Scientist: The target is an HxlR family transcriptional regulator from Actinomycetes: MFRDCKDVVGPVRVGDKWTCRILRCLRDGDRRFSELRVPLSAITPKVLTESLRAMERDGLVRRTAHPGVPPKVVYSLTDLGRRLLEFMDTICDWTVTNLPEILEARRAYDERVSV

The starting minibinder is: SDEEELRRIAARFRRAADDLIRRALRRHGGRLSPSNLEELRSIDRKNKRIAQLLEDNDEPVGEDLLDEAYDGVDYRVQAVVRAAEADD

Structure prediction before any mutation:
């Protein structure tokens, strides 16, 4: 029976909309907090802090503090984070590739049922 | 009205998607081959088609679908940039 499915959504989304975008910023190397804000210009520092904390808690990113005055803090992808990024890329590519067909199907259906 | 909301959604997607292409051209345009530029033009044509279809639907699409579509455009644009860098 499927009455009791806890997390049935498609496409499946872990985290918030910033999760995927943060993972993409970390694809090719470690970033400091301020470096993440450059490609994510619409994100507020509060939201970025909250998103990074949630992603660290979920094991998607690693926060590393290197010794120094002040300490150098960088964020990097974990193995789990990289696997999630690959999955999200596949979904997003599928979505943009097929969105016209989805929207055309919606129109055809709505015309049939409104008559 | 639903018609006004559909126009607003289509315009928001169109502007956001255009911004992704414009930023790639600003940052990397000098290193993009004619083939890379044609790929960006193909992405742009698809974005225009999507925006038209968003406006032509009977109901607004959900925010999650729009976010995925935007992320898909970004993925495609960055794939063009990565291909150009690999050709250096």
């Amino acid at each position: 029976m499927f009455r009791d499915c806890k997390d049935v959504v498609g496409p499946v989304r872990v985290g918030d909309k910033w999760t995927c975008r943060i993972l993409r910023c970390l694809r090719d190397g470690d970033r400091r907090f301020s470096e993440l804000r450059v490609p994510l210009s619409a994100i507020t520092p509060k939201v970025l802090t909250e998103s990074l904390r949630a992603m660290e808690r979920d094991g998607l990113v690693r926060r590393t503090a290197h010794p120094g005055v002040p300490p150098k803090v960088v964020y990097s992808l974990t193995d789990l984070g990289r696997r999630l990024l690959e999955f999200m890329d596949t979904i997003c590519d599928w979505t943009v590739t097929n969105l016209p067909e989805i929207l055309e199907a919606r129109r055809a259906y709505d015309e049939r049922v409104s008559v | 009205s639903d018609e006004e909301e559909l126009r607003r959604i289509a315009a928001r997607f169109r502007r956001a998607a255009d911004d992704l292409i414009r930023r790639a051209l600003r940052r990397h345009g000098g290193r993009l081959s004619p083939s890379n530029l044609e790929e960006l033009r193909s992405i742009d044509r698809k974005n225009k088609r999507i925006a038209q279809l968003l406006e032509d639907n009977d109901e607004p699409v959900g925010e999650d679908l729009l976010d995925e579509a935007y992320d898909g455009v970004d993925y495609r644009v960055q794939a063009v940039v990565r291909a150009a860098e690999a050709d250096d």

Colleague: However plausible they look, the structures and binding effects here are all computed, not measured.

Scientist: The first trial changes the binder's leucine 54 to lysine and aspartate 58 to proline. What happens?

Colleague: Leu54, in helix 2, rests against target Leu103, and Asp58, in the following loop, against target Asp110. Predicted affinity decreases sharply, so the starting design remains the baseline. No reliable binding pose emerges. A charge beside leucine or a stiffened loop could be responsible.

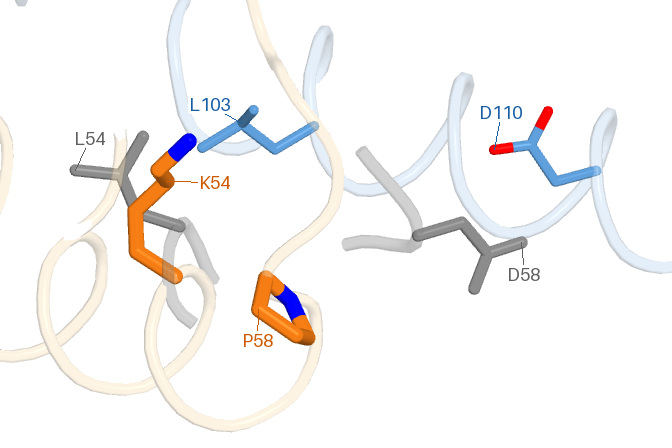
Leucine 54 to lysine and aspartate 58 to proline on the earlier pose, with old side chains gray, new ones orange, and target Leu103 and Asp110 blue. Here and below, any dashes link polar atoms that lie close in one sampled model; a bond that most other predictions lack is treated as absent in the text.

Scientist: What about aspartate 56 to proline with aspartate 67 to glutamate?

Colleague: Asp56 in helix 2 contacts target Arg107, while Asp67 in helix 3 grazes target Lys17 and Arg21. The variant scores far below the baseline and cannot be placed with confidence. Proline may disrupt the end of helix 2, though neither substitution is tested alone.

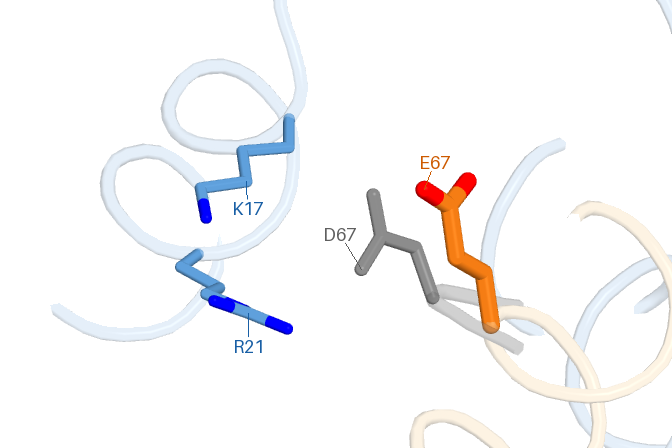
Aspartate 67 to glutamate on the earlier pose, with target Lys17 and Arg21.

Scientist: And arginine 23 to valine with leucine 53 to tryptophan?

Colleague: Arg23 in helix 1 has no lasting target contact, but Leu53 in helix 2 nestles among target Pro100, Leu103 and Glu104. This is a much poorer predicted binder, with no dependable pose. Tryptophan may be too bulky for that spot.

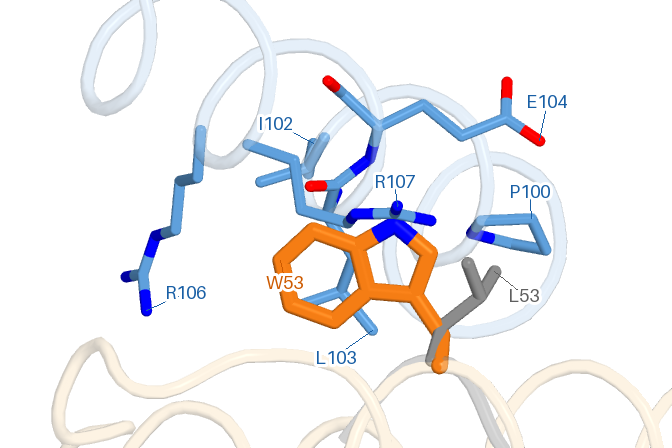
Leucine 53 to tryptophan on the earlier pose, with target Pro100, Leu103 and Glu104.

Scientist: How about tyrosine 75 to asparagine and alanine 79 to arginine?

Colleague: Both are in helix 3. Tyr75 lies against target Asp89 and Asp93, while Ala79 makes no consistent contact. Predicted affinity increases, and this becomes the baseline. Asn75 hydrogen bonds to target Arg24, Asp93 and the Asp89 backbone. Arg79 forms a salt bridge with Asp93, which binder Arg76 gives up, and binder Asp74 gains one with target Arg24. This charged patch seems to suit polar partners, though the credit belongs to the pair.

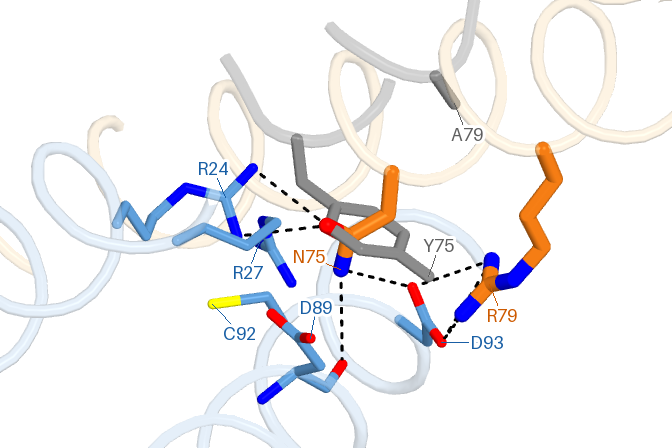
Tyrosine 75 to asparagine and alanine 79 to arginine, with target Arg24, Asp89 and Asp93.

Scientist: What comes of proline 60 to alanine and valine 73 to proline?

Colleague: Pro60 in the loop brushes target Arg106, and Val73 in helix 3 just reaches target Val96. The design scores far below the baseline, and its placement is uncertain. Proline lacks a backbone amide hydrogen, so it probably distorts the middle of helix 3.

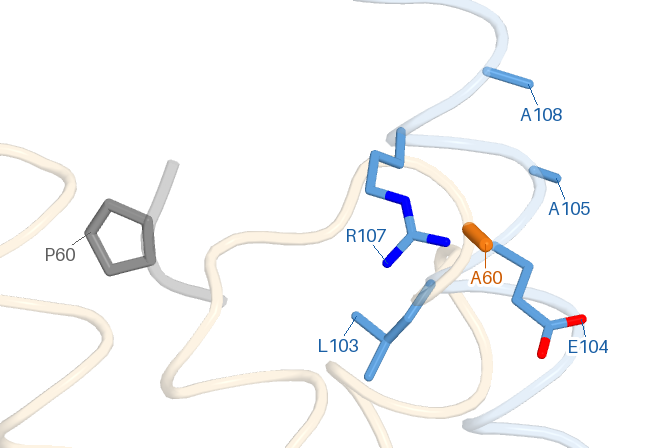
Proline 60 to alanine on the earlier pose, with target Leu103, Glu104 and Arg107.

Scientist: And aspartate 71 to glutamate with aspartate 74 to valine?

Colleague: Both helix 3 aspartates form salt bridges with target Arg24. Asp71 also pairs with target Arg21 and touches Cys92. Predicted affinity decreases greatly, leaving no convincing pose. Valine removes a charge, and the longer glutamate may misplace the other.

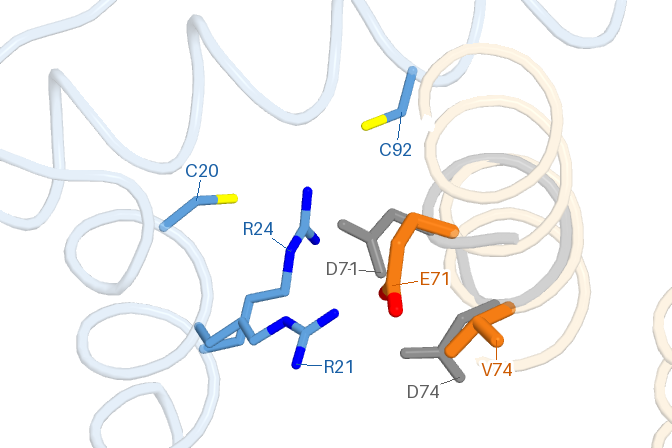
Aspartate 71 to glutamate and aspartate 74 to valine, with target Arg21, Arg24 and Cys92.

Scientist: What about leucine 53 to asparagine and leucine 54 to isoleucine?

Colleague: Both leucines touch target Leu103, and Leu53 also meets target Pro100 and Glu104. The result is a far poorer predicted binder whose pose is unresolved. Position 53 may need leucine's size and hydrophobicity together, which neither asparagine nor tryptophan matches, but the pairing leaves that open.

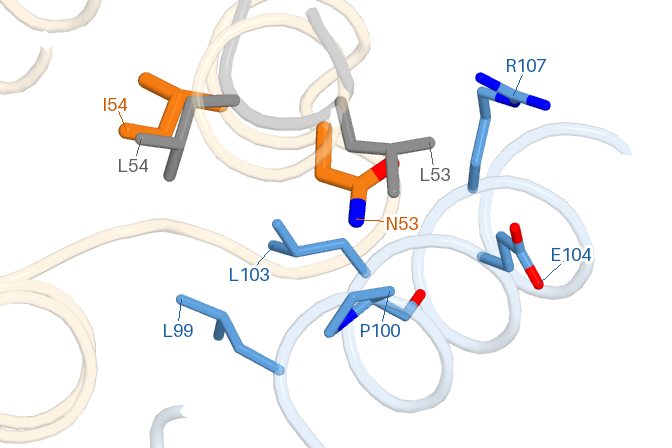
Leucine 53 to asparagine and leucine 54 to isoleucine on the earlier pose, with target Pro100, Leu103 and Glu104.

Scientist: How do aspartate 58 to asparagine and glutamate 68 to leucine fare?

Colleague: Asp58 sits beside the like charge of target Asp110, and Glu68 in helix 3 hydrogen bonds to target Thr95. The variant scores above the baseline and replaces it. Asn58 hydrogen bonds to Asp110, Leu68 settles against target Ile91 and Thr95, and binder Gly62 and Leu65 gain contacts with target Asp7. Relieved repulsion and added hydrophobic contact could both contribute.

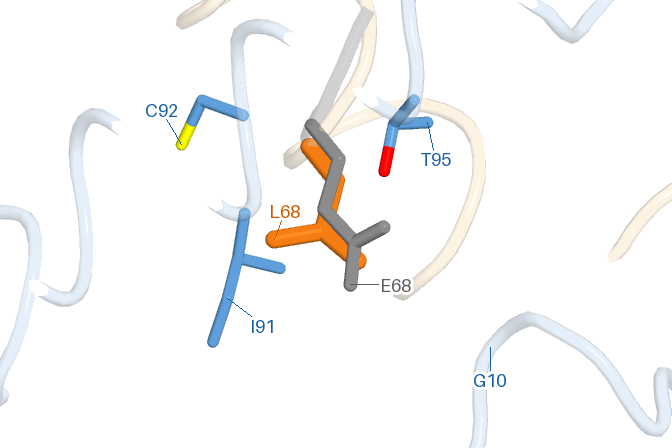
Glutamate 68 to leucine, with target Gly10, Ile91, Cys92 and Thr95.

Scientist: And glycine 72 to phenylalanine with asparagine 75 to lysine?

Colleague: Gly72 in helix 3 skims target Cys92, Asp93 and Val96, while Asn75 hydrogen bonds to target Arg24, Asp89 and Asp93. Predicted affinity decreases steeply, and the complex is poorly defined. The ring probably lacks room, and lysine cannot accept a hydrogen bond from arginine through its side chain.

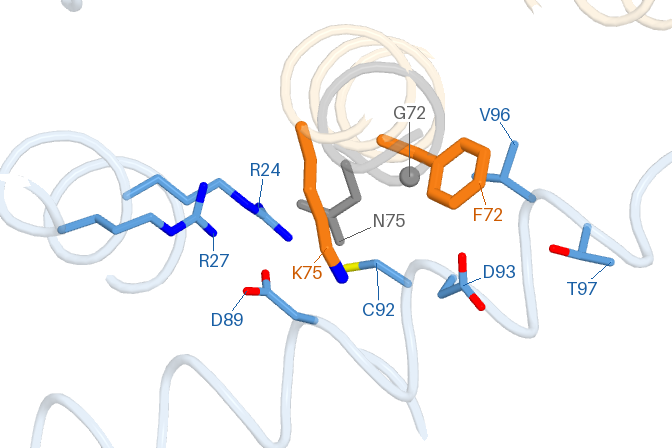
Glycine 72 to phenylalanine and asparagine 75 to lysine, with target Arg24, Asp89, Cys92, Asp93 and Val96.

Scientist: What follows from aspartate 74 to phenylalanine and arginine 76 to lysine?

Colleague: Asp74 pairs with target Arg24. Arg76, also in helix 3, lies along target Val96 and hydrogen bonds to Thr97. This design scores far below the baseline. Phe74 still touches Arg24 and Lys76 touches Val96, but the salt bridge and hydrogen bond vanish, as do contacts with target Asp7. Packing alone seems a poor replacement for those polar links.

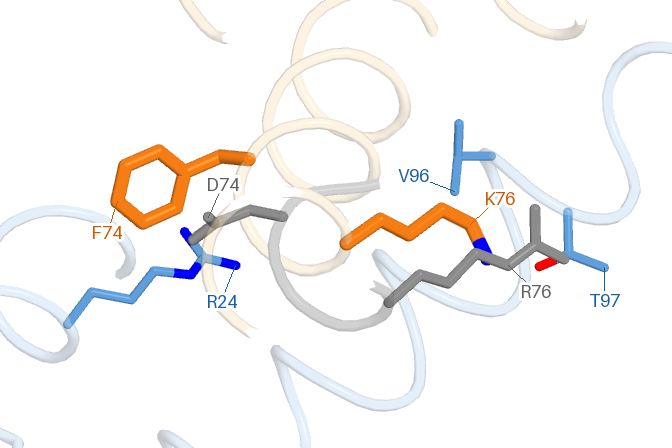
Aspartate 74 to phenylalanine and arginine 76 to lysine, with target Arg24, Val96 and Thr97.

Scientist: How about proline 60 to alanine with arginine 76 to tyrosine?

Colleague: Pro60 now grazes target Lys6, and Arg76 engages target Val96 and Thr97. It is a much poorer predicted binder, without a trustworthy pose. Tyrosine may not reproduce arginine's flexible reach, or the loop may need proline's stiffness.

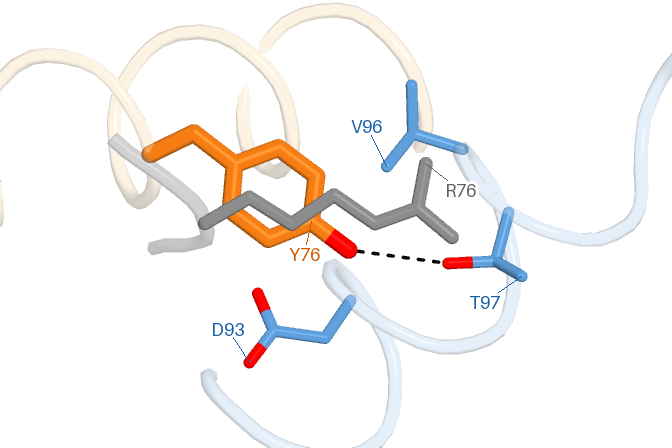
Arginine 76 to tyrosine, with target Asp93, Val96 and Thr97.

Scientist: And glycine 72 to alanine with asparagine 75 to glutamate?

Colleague: Gly72 faces target Cys92, Asp93 and Val96, and Asn75 links target Arg24, Asp89 and Asp93. Predicted affinity decreases sharply, with no clear binding arrangement. Even a methyl group may crowd position 72, and the target's aspartates could repel glutamate. Like lysine, it may also be too long.

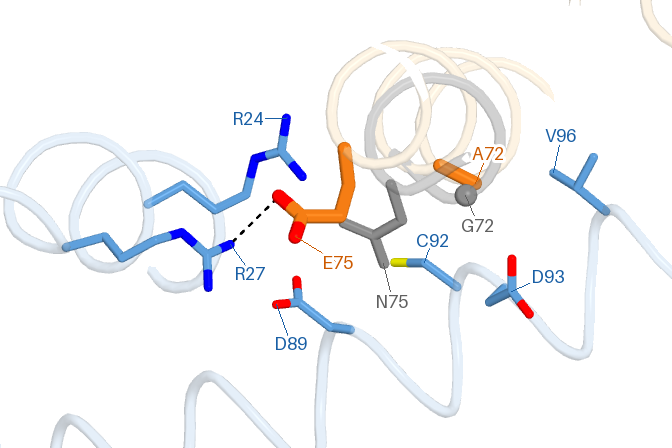
Glycine 72 to alanine and asparagine 75 to glutamate, with target Arg24, Asp89, Cys92, Asp93 and Val96.

Scientist: What about asparagine 57 to aspartate and arginine 76 to lysine?

Colleague: Asn57 in the loop hydrogen bonds to the backbone of target Leu103, and Arg76 to target Thr97. The variant scores below the baseline. Both bonds disappear, although Lys76 still meets target Val96. Binder Asn58 also loses target Asp110, which now lies near the like charge of binder Glu59. Aspartate's side chain cannot donate a hydrogen bond, which may unsettle the loop.

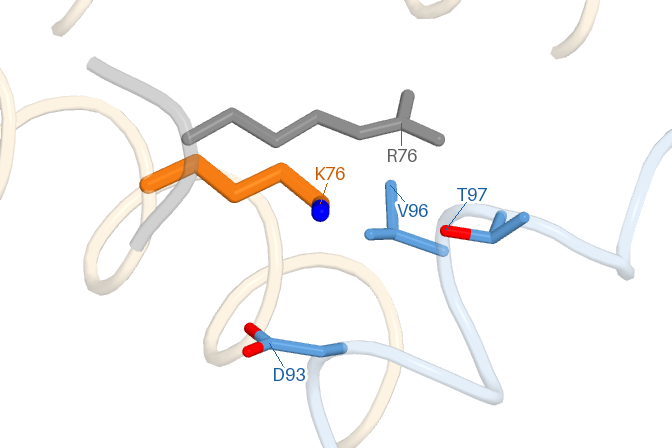
Arginine 76 to lysine, with target Asp93, Val96 and Thr97.

Scientist: What do alanine 69 to histidine and tyrosine 70 to glutamate do?

Colleague: In helix 3, Ala69 lightly contacts target Thr95, Val96 and Leu99, and Tyr70 leans on target Arg21. Together the substitutions give a far poorer predicted binder that cannot be reliably positioned. Histidine may overfill a tight space, and losing the aromatic contact could also matter.

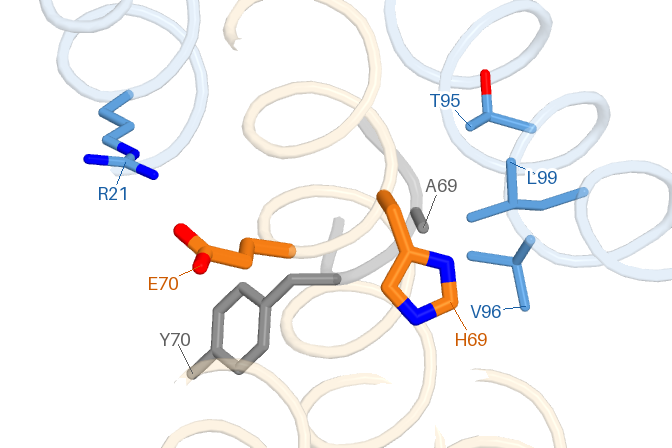
Alanine 69 to histidine and tyrosine 70 to glutamate, with target Arg21, Thr95, Val96 and Leu99.

Scientist: And aspartate 56 to glutamine with arginine 79 to lysine?

Colleague: Asp56 now only brushes target Arg107, while Arg79 pairs with target Asp93. Predicted affinity decreases. Gln56 gains a hydrogen bond to Arg107, but Lys79 finds no stable partner, leaving Asp93 to binder Arg76, and contacts with target Asp7 are lost. Arginine's longer reach may matter at position 79.

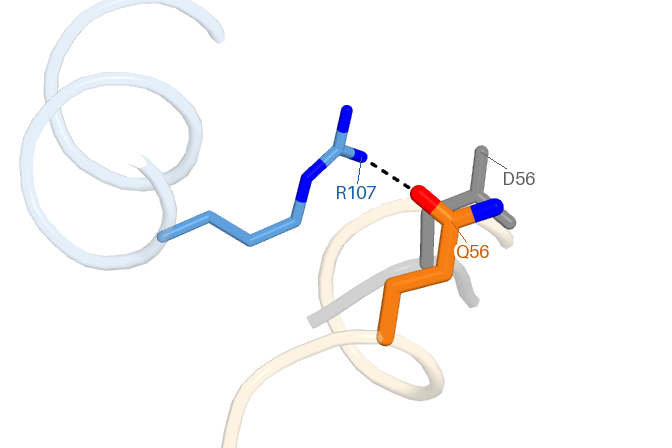
Aspartate 56 to glutamine, with target Arg107.

Scientist: How about leucine 54 to isoleucine and glutamine 78 to arginine?

Colleague: Leu54 rests on target Leu103, and Gln78 in helix 3 has no regular target partner. This is a better predicted binder and becomes the baseline. Ile54 only grazes Leu103, while Arg78 forms a salt bridge with target Asp28 despite lying near Arg27. Binder Arg82 no longer sits close to Arg27. The charge changes may explain the gain, though neither substitution is isolated. Since isoleucine is tolerated here, Asn53 looks the likelier culprit in the earlier trial.

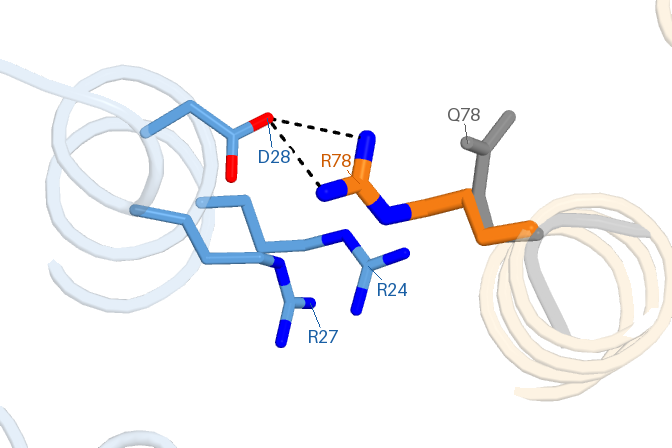
Glutamine 78 to arginine, with target Arg24, Arg27 and Asp28.

Scientist: And aspartate 71 to proline with arginine 79 to serine?

Colleague: Asp71 forms salt bridges with target Arg21 and Arg24, as Arg79 does with target Asp93. The design scores below the baseline. Pro71 still touches target Arg24 and Cys92, but Ser79 makes no persistent contact. Losing those salt bridges is the likely cost, perhaps along with helix strain.

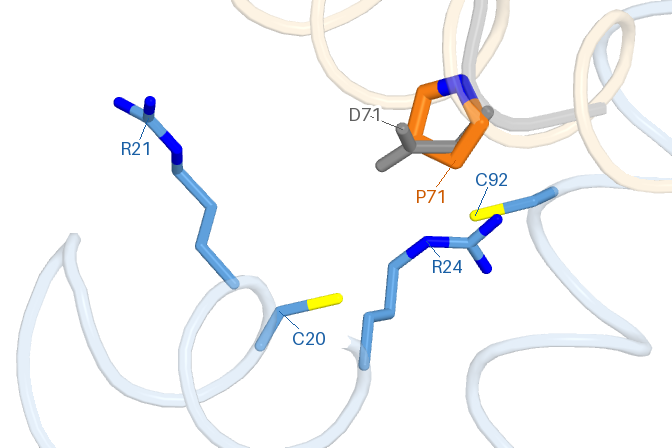
Aspartate 71 to proline, with target Cys20, Arg21, Arg24 and Cys92.

Scientist: Which design is best overall?

Colleague: The one carrying Ile54, Asn58, Leu68, Asn75, Arg78 and Arg79. It scores far above the starting design, and its interface is predicted with confidence.

Its sequence is: SDEEELRRIAARFRRAADDLIRRALRRHGGRLSPSNLEELRSIDRKNKRIAQLIEDNNEPVGEDLLDLAYDGVDNRVRRVVRAAEADD

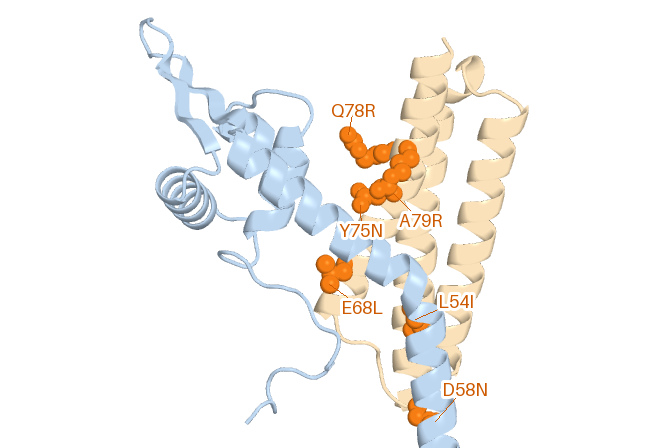
The final complex, with the target pale blue, the binder pale orange, and side chains that differ from the start as orange spheres.

Scientist: So what does this target want from a binder?

Colleague: Along helix 3, the predictions favor matched charges: aspartates at 71 and 74 facing the target's Arg21 and Arg24 patch, and arginines at 78 and 79 facing target Asp28 and Asp93. They favor asparagine at 75, where it can both donate and accept hydrogen bonds, and arginine at 76 to reach target Thr97.

They also favor aliphatic side chains against the target's nonpolar surface: binder Ile50, Leu53 and Val61 around target Pro100 and Leu103, Leu65 against target Val9 and Leu99, and Leu68 against target Ile91 and Thr95. In the loop, neutral asparagines at 57 and 58 suit the target's Leu103 backbone and Asp110. Binder Arg49 and Asp64, never varied, add modelled salt bridges to target Glu104 and Arg13.

Because the substitutions come in pairs, each warning is an inference. Still, the predictions argue against prolines in the contacting helices, added bulk at 53, 69 or 72, long charged side chains at 75, and lysine as a stand-in for arginine at 76 or 79.